# A nanobody against an AP2-like DNA-binding domain

The surface we are looking at is a few short strands and a neighbouring loop, on an AP2-like DNA-binding integrase domain-containing protein from Roseibacillus ishigakijimensis. A nanobody covers it, mainly with CDR3. No binder here has been made or tested: the structures are computed and the binding effects predicted.

Here is the target: MKSKPNLTRFTYETAAFEGWRLCISRGGKTFTKYYSDKQFGGPRQSLAAAESKLAALKDLLENSRKMNGKLTQTTIRKAEKLLKEG

And the starting binder: QVQLVESGGGLVQAGGSLTLSCVASGRTFSDYAFGWFRQAPGKEREFVAAISRSGGRTNYADSVKGRFTISRDDAKNTVYLQMNSLKPEETAVYYCAAVEMDVWGGSEDYYDYWGQGTQVTVSS

Predicted complex (target, then binder):
Amino acid sequence: MKSKPNLTRFTYETAAFEGWRLCISRGGKTFTKYYSDKQFGGPRQSLAAAESKLAALKDLLENSRKMNGKLTQTTIRKAEKLLKEG
Amino acid sequence: QVQLVESGGGLVQAGGSLTLSCVASGRTFSDYAFGWFRQAPGKEREFVAAISRSGGRTNYADSVKGRFTISRDDAKNTVYLQMNSLKPEETAVYYCAAVEMDVWGGSEDYYDYWGQGTQVTVSS
């Protein structure tokens, strides 16, 4: 399985982690979450979890208004809460 | 967030040696794995070397194995790239990269933080 936009694939060949990293930057803020293959029951399951969260996070961030090119604190709090859930 | 500043670049004759340094600041150095990458004019940036958080694992591009050595000195918050037997084709901007996870792989996508780069020019 290979990395794709906002989703980086890690394996034990070259990392101490096997799973996916979600990482997206908007308005000067970076949002990151790791999805372990072991935690989610395999590489397909961890990818599915990461893709579902990425889609929800993109929808929130891309539909929010920015102030001077930056996210509002309300949007940041919503995005962080969204990442924490799940 | 970690800030990375490379230094030690310059002009060197083919066959010569050069040591690059990357000073990391702003976050706890021991939480980071590091890599060196390089970009020659008109080419894609390519992997050179990586070192794990503990320093216990390293990885090198095939083109530099046996000539380059990556190391870290946690007391000085510094990562080094020792380059020996330099070739003209190794002329490039060299970048230090970091990630807060234990990696030793050569994918640019692994690394979240990047320095500004330091120029290395190898003359014949």

Numbering runs sequentially along each chain, without an antibody scheme. The target's strands present Thr8, Phe10, Arg21 and Tyr34, and its loop runs from Tyr12 to Phe17. Each variant is built on the running best and compared with it.

## D109Q/Y110F

Applied to the starting binder, D109Q/Y110F is predicted to benefit binding. Binder Gln109 keeps the backbone hydrogen bond to target Arg21, and its longer, neutral side chain reaches Thr8 and the Lys4 backbone. Binder Phe110 still rests against Thr8 and Phe10, but loses tyrosine's hydrogen bond to Thr14. We cannot divide the credit, and both substitutions go forward.

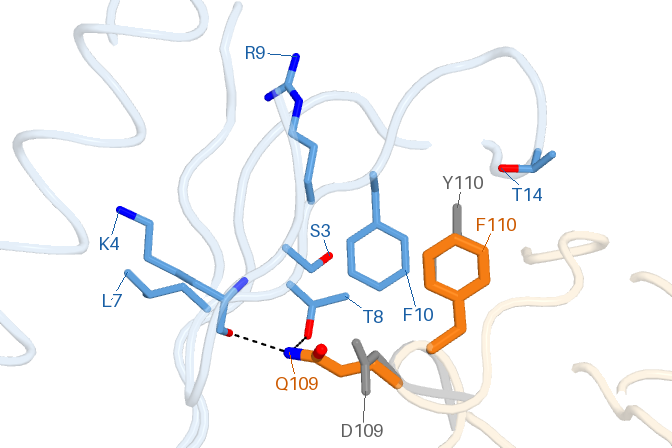
Y110F and D109Q near Lys4, Thr8, Phe10 and Thr14, with old side chains gray, new ones orange and target residues blue. Each close-up shows one of several predicted models, with close polar atoms joined by dashes; the text follows the consensus of the predictions, so the two can differ.

## W104Y/F110Q

Judged against the running best, W104Y/F110Q confers greatly diminished predicted binding. The smaller ring at binder 104 gives up target Glu13 and Ala16, while Gln110 leaves target Thr8. New hydrogen bonds to Ala15 and Thr14 apparently cannot repay the lost packing.

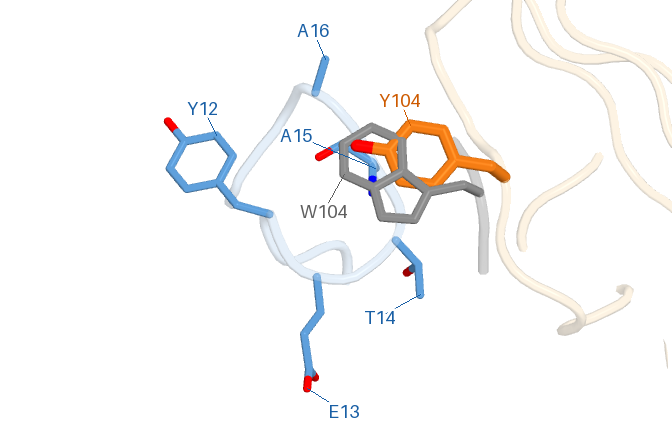
W104Y beside the target loop from Tyr12 to Ala16.

## G105R/F110N

With G105R/F110N installed, we expect a far inferior binder, and the model cannot place it reliably. Binder Gly105 had bonded backbone to backbone with target Thr14, where a side chain may not fit. Asn110 also removes the ring from target Phe10.

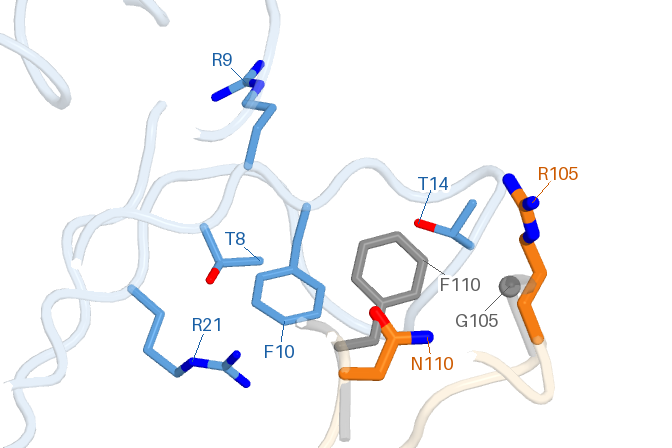
F110N and G105R with target Thr8, Phe10, Thr14 and Arg21.

## M101F/F110Y

If the binder acquires M101F/F110Y, the modelled complex is much less stable, with no dependable geometry. Tyrosine was accommodated at 110 originally, so suspicion falls on Phe101. A rigid ring may fit poorly where flexible methionine lay against target Phe10, Phe17 and Tyr34.

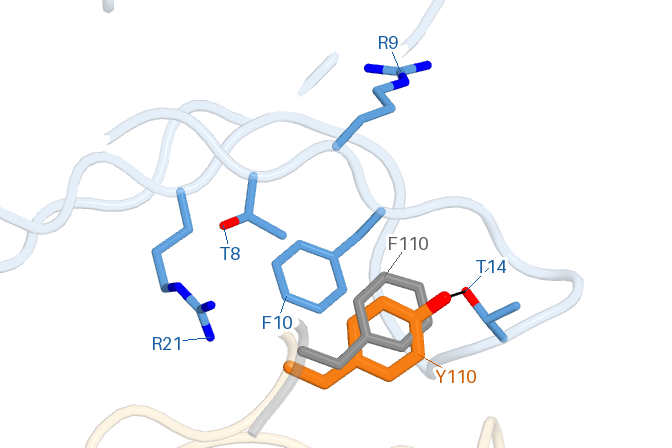
F110Y with target Thr8, Phe10, Thr14 and Arg21.

## V103I/Q109R

V103I/Q109R is predicted to be highly detrimental. Binder Ile103 adds contact with target Ala15. Arg109 preserves glutamine's hydrogen bonds but no longer lies against target Thr8, and binder Asp112 loses its salt bridge to Arg21. Positive charge near target Lys4 may also be unwelcome.

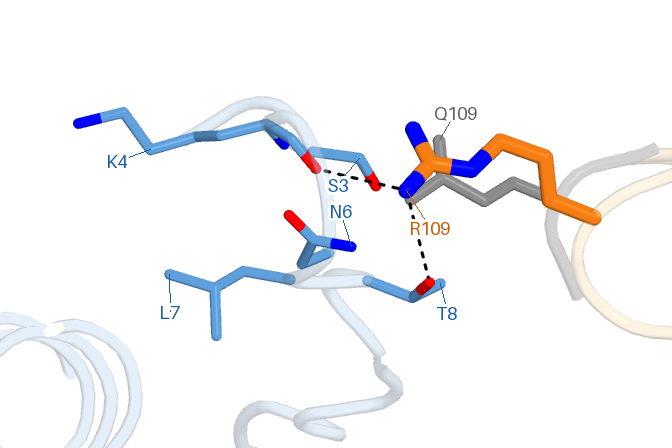
Q109R near target Lys4, Asn6 and Thr8.

## V99A/G105R

Against the running best, V99A/G105R sharply reduces predicted binding, leaving the binder's position uncertain. Its Val99 only grazed target Arg21. Arg105 has now failed with different partners, which suggests that the approach to target Thr14 needs glycine's compactness.

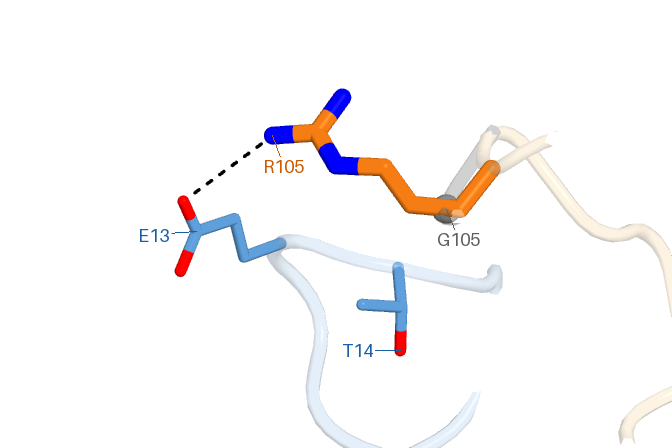
G105R beside target Glu13 and Thr14.

## V99P/F110H

With V99P/F110H, we expect an inferior binder. Its His110 stays against target Phe10 and bonds to the Arg9 backbone, but leaves Thr8 and Arg21. Pro99 makes no lasting contact. Binder Val103 and Gln109 lose contacts too, so the whole loop may have shifted.

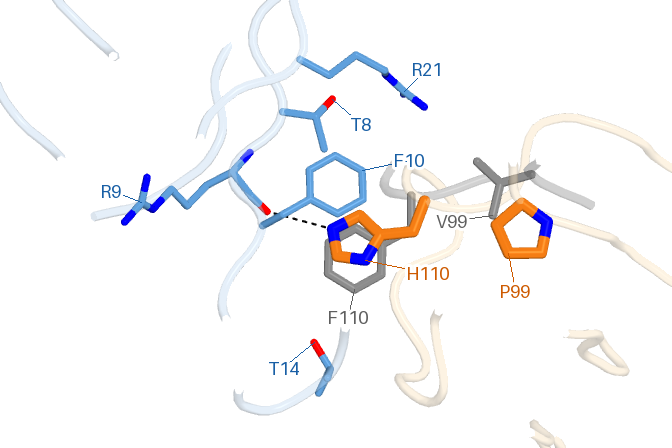
F110H and V99P with target Thr8, Arg9, Phe10 and Arg21.

## M101F/F110M

Give the binder M101F/F110M, and the computed complex is far less stable, with no trustworthy arrangement. The substitutions swap a flexible chain and a ring, both of which touched target Phe10. The composition is unchanged, so shape and placement presumably matter.

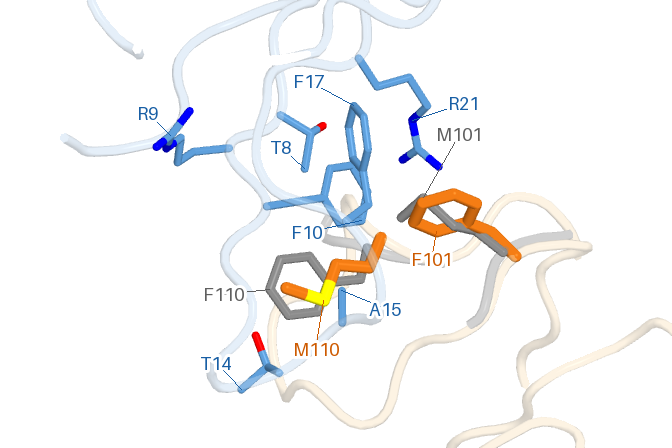
F110M and M101F around target Thr8, Phe10 and Phe17.

## M101F/G105H

Applied here, M101F/G105H is predicted to be very harmful, and again no clear binding mode emerges. It adds bulk both at the target's aromatic patch and beside Thr14. Either could be responsible.

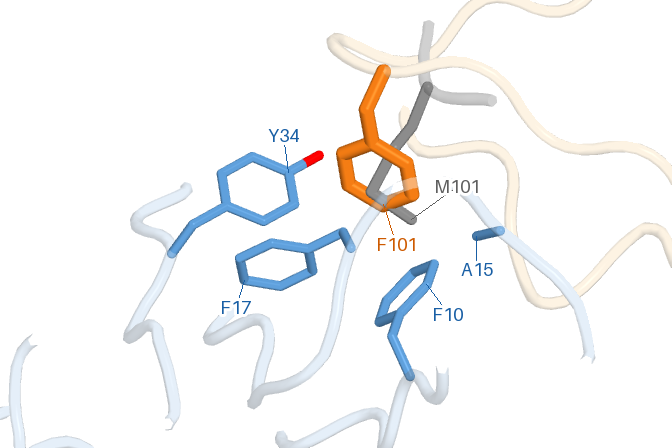
M101F among target Phe10, Ala15, Phe17 and Tyr34.

## V103I/D112R

Judged against the running best, V103I/D112R confers improved predicted binding. Binder Ile103, one carbon larger than valine, spans target Phe10 and Ala15. Arg112 gives up the salt bridge and lies along target Arg21 instead, so that charge pair looks dispensable. Both substitutions go forward, and in hindsight Arg109 is the likelier culprit in V103I/Q109R.

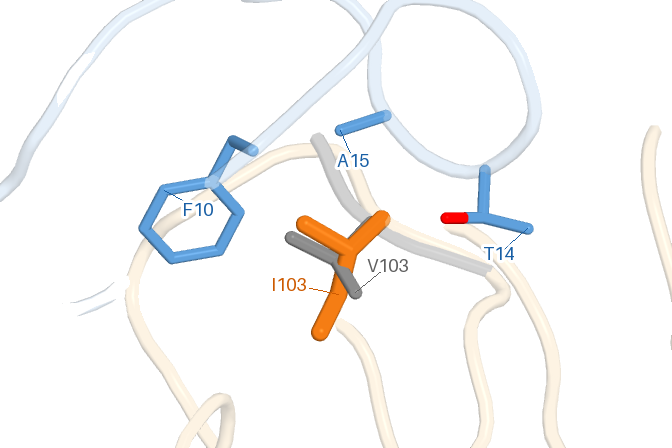
V103I with target Phe10, Thr14 and Ala15.

## N59L/V99I

With N59L/V99I installed, we expect a much poorer binder, one the model cannot dock convincingly. Its Asn59, in CDR2, only brushed target Thr14, as Val99 did Arg21. Such light contacts do not explain the loss.

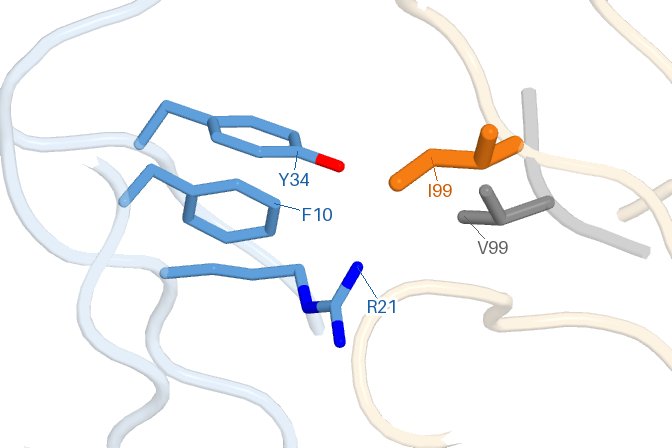
V99I near target Phe10, Arg21 and Tyr34.

## D31K/M101L

If the binder acquires D31K/M101L, the modelled complex is about as stable as before. Binder Leu101 meets target Phe10, Phe17 and Tyr34, as methionine did, and position 31 in CDR1 holds no contact either way. Binder Arg112 gains a hydrogen bond to target Thr32, without evident benefit. The running best stays.

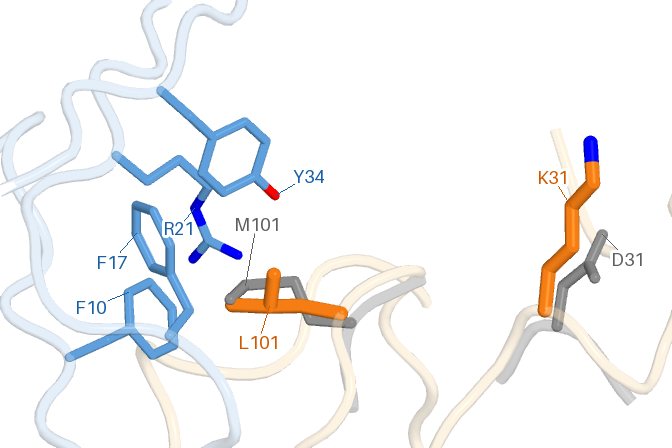
M101L and D31K, with target Phe10, Phe17, Arg21 and Tyr34.

## M101L/R112I

M101L/R112I is predicted to be beneficial. Binder Leu101 keeps the same aromatic partners, while Ile112 touches target Cys23 as well as Arg21. Arginine's stem is nonpolar, so isoleucine can lie against it without bringing like charges together. Since the previous leucine variant was neutral, Ile112 is the likelier source of the gain. We carry both forward.

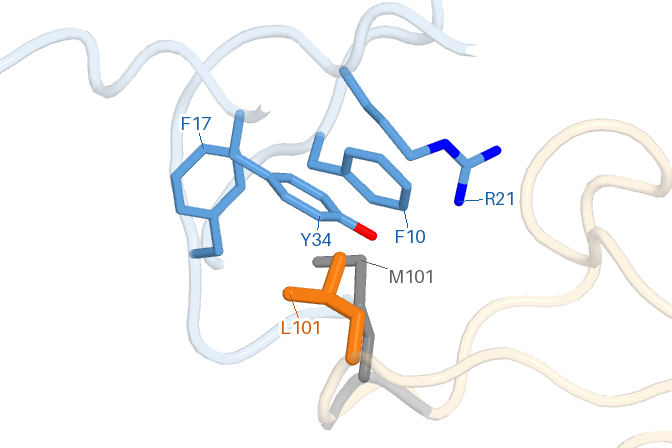
M101L with target Phe10, Phe17, Arg21 and Tyr34.

## V99A/L101P

Against the running best, V99A/L101P greatly weakens predicted binding. Binder Ala99 still skims target Arg21, but Pro101 no longer reaches Phe17. Farther away, binder Gln109 lets go of Lys4 and Thr8. Proline's constrained backbone may be reshaping the loop.

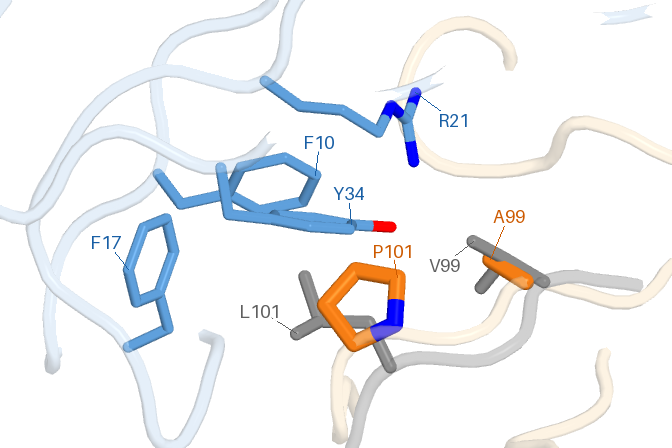
L101P and V99A with target Phe10, Phe17, Arg21 and Tyr34.

## L101F/I103V

With L101F/I103V, we expect a far inferior binder. Its Phe101 keeps the aromatic contacts and adds target Ala15, but Val103 loses Phe10. New contacts appear elsewhere, including a hydrogen bond from binder Glu100 to Tyr34, while Gln109 loses its bonds to Lys4 and Thr8. The ring may fit only by displacing its neighbours.

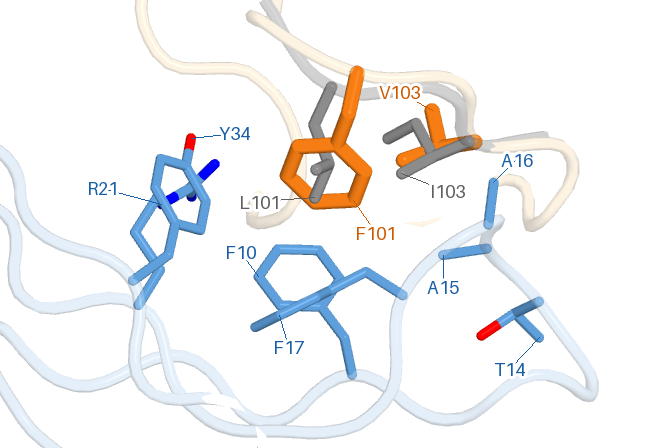
L101F and I103V with target Phe10, Ala15, Phe17 and Tyr34.

## D31K/L101G

Give the binder D31K/L101G, and the computed complex is much less stable. Its Lys31 again stays clear of the target, while Gly101 has no side chain to offer the aromatic patch. Binder Ile103 loses Ala15, and Gln109 loses its bonds to Lys4 and Thr8. Leucine probably helps seat the entire loop.

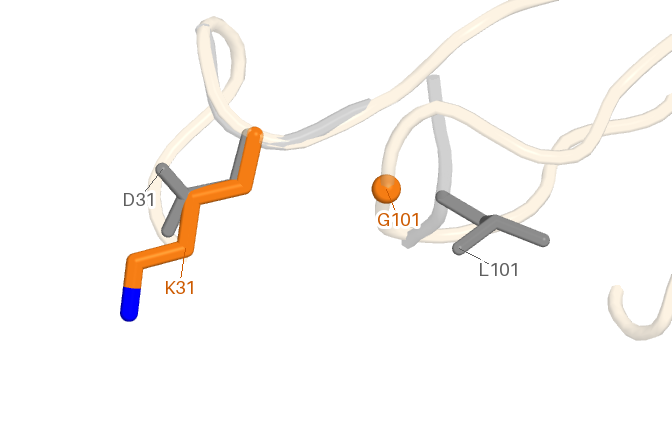
L101G and D31K, with the old binder laid onto the new pose and no target residue close enough to draw.

## W104E/I112D

Applied to this binder, W104E/I112D is predicted to be severely detrimental, and its placement becomes unreliable. Aspartate was accommodated at 112 earlier, so Glu104 is the stronger suspect. It removes the broad ring covering target Thr14 to Ala16 and brings negative charge near Glu13.

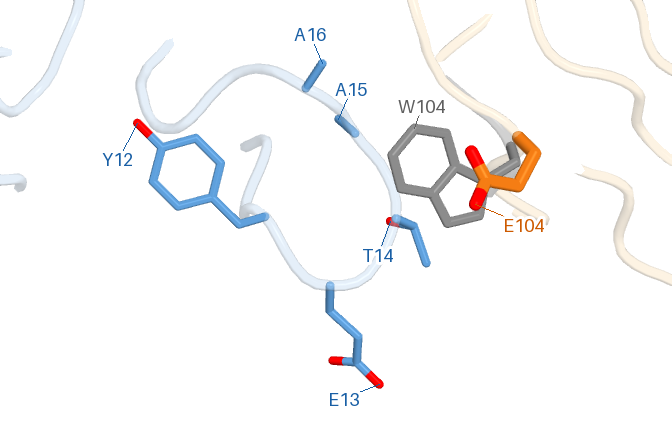
W104E, with the variant laid onto the earlier design's pose, beside target Tyr12 to Ala16.

## What this target wants

The best design overall carries M101L, V103I, D109Q, Y110F and D112I. It is predicted to bind far better than the start, through a confidently modelled interface.

Here is its sequence: QVQLVESGGGLVQAGGSLTLSCVASGRTFSDYAFGWFRQAPGKEREFVAAISRSGGRTNYADSVKGRFTISRDDAKNTVYLQMNSLKPEETAVYYCAAVELDIWGGSEQFYIYWGQGTQVTVSS

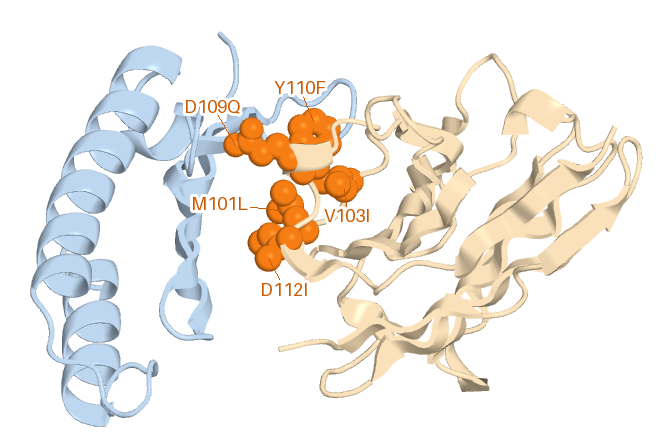
The final complex, with the target pale blue, the binder pale orange and side chains that differ from the start as orange spheres.

The substitutions came in pairs, so preferences at single positions remain inferences. Around target Phe10, the predictions favor well-fitted nonpolar side chains: leucine or methionine at binder 101, isoleucine at 103 and phenylalanine at 110. Along the target loop, they favor keeping binder Trp104 and the backbone hydrogen bonds of Asp102 and Gly105. They favor neutral glutamine at 109, reaching target Lys4 and Thr8, and isoleucine at 112, against target Arg21 and Cys23.

They disfavor a ring, proline or glycine at binder 101, smaller replacements for Trp104, bulk at 105, arginine at 109 and polar side chains at 110. Val99 seems best left alone despite its light contact. Overall, the predictions favor close packing over extra hydrogen bonds gained at its expense.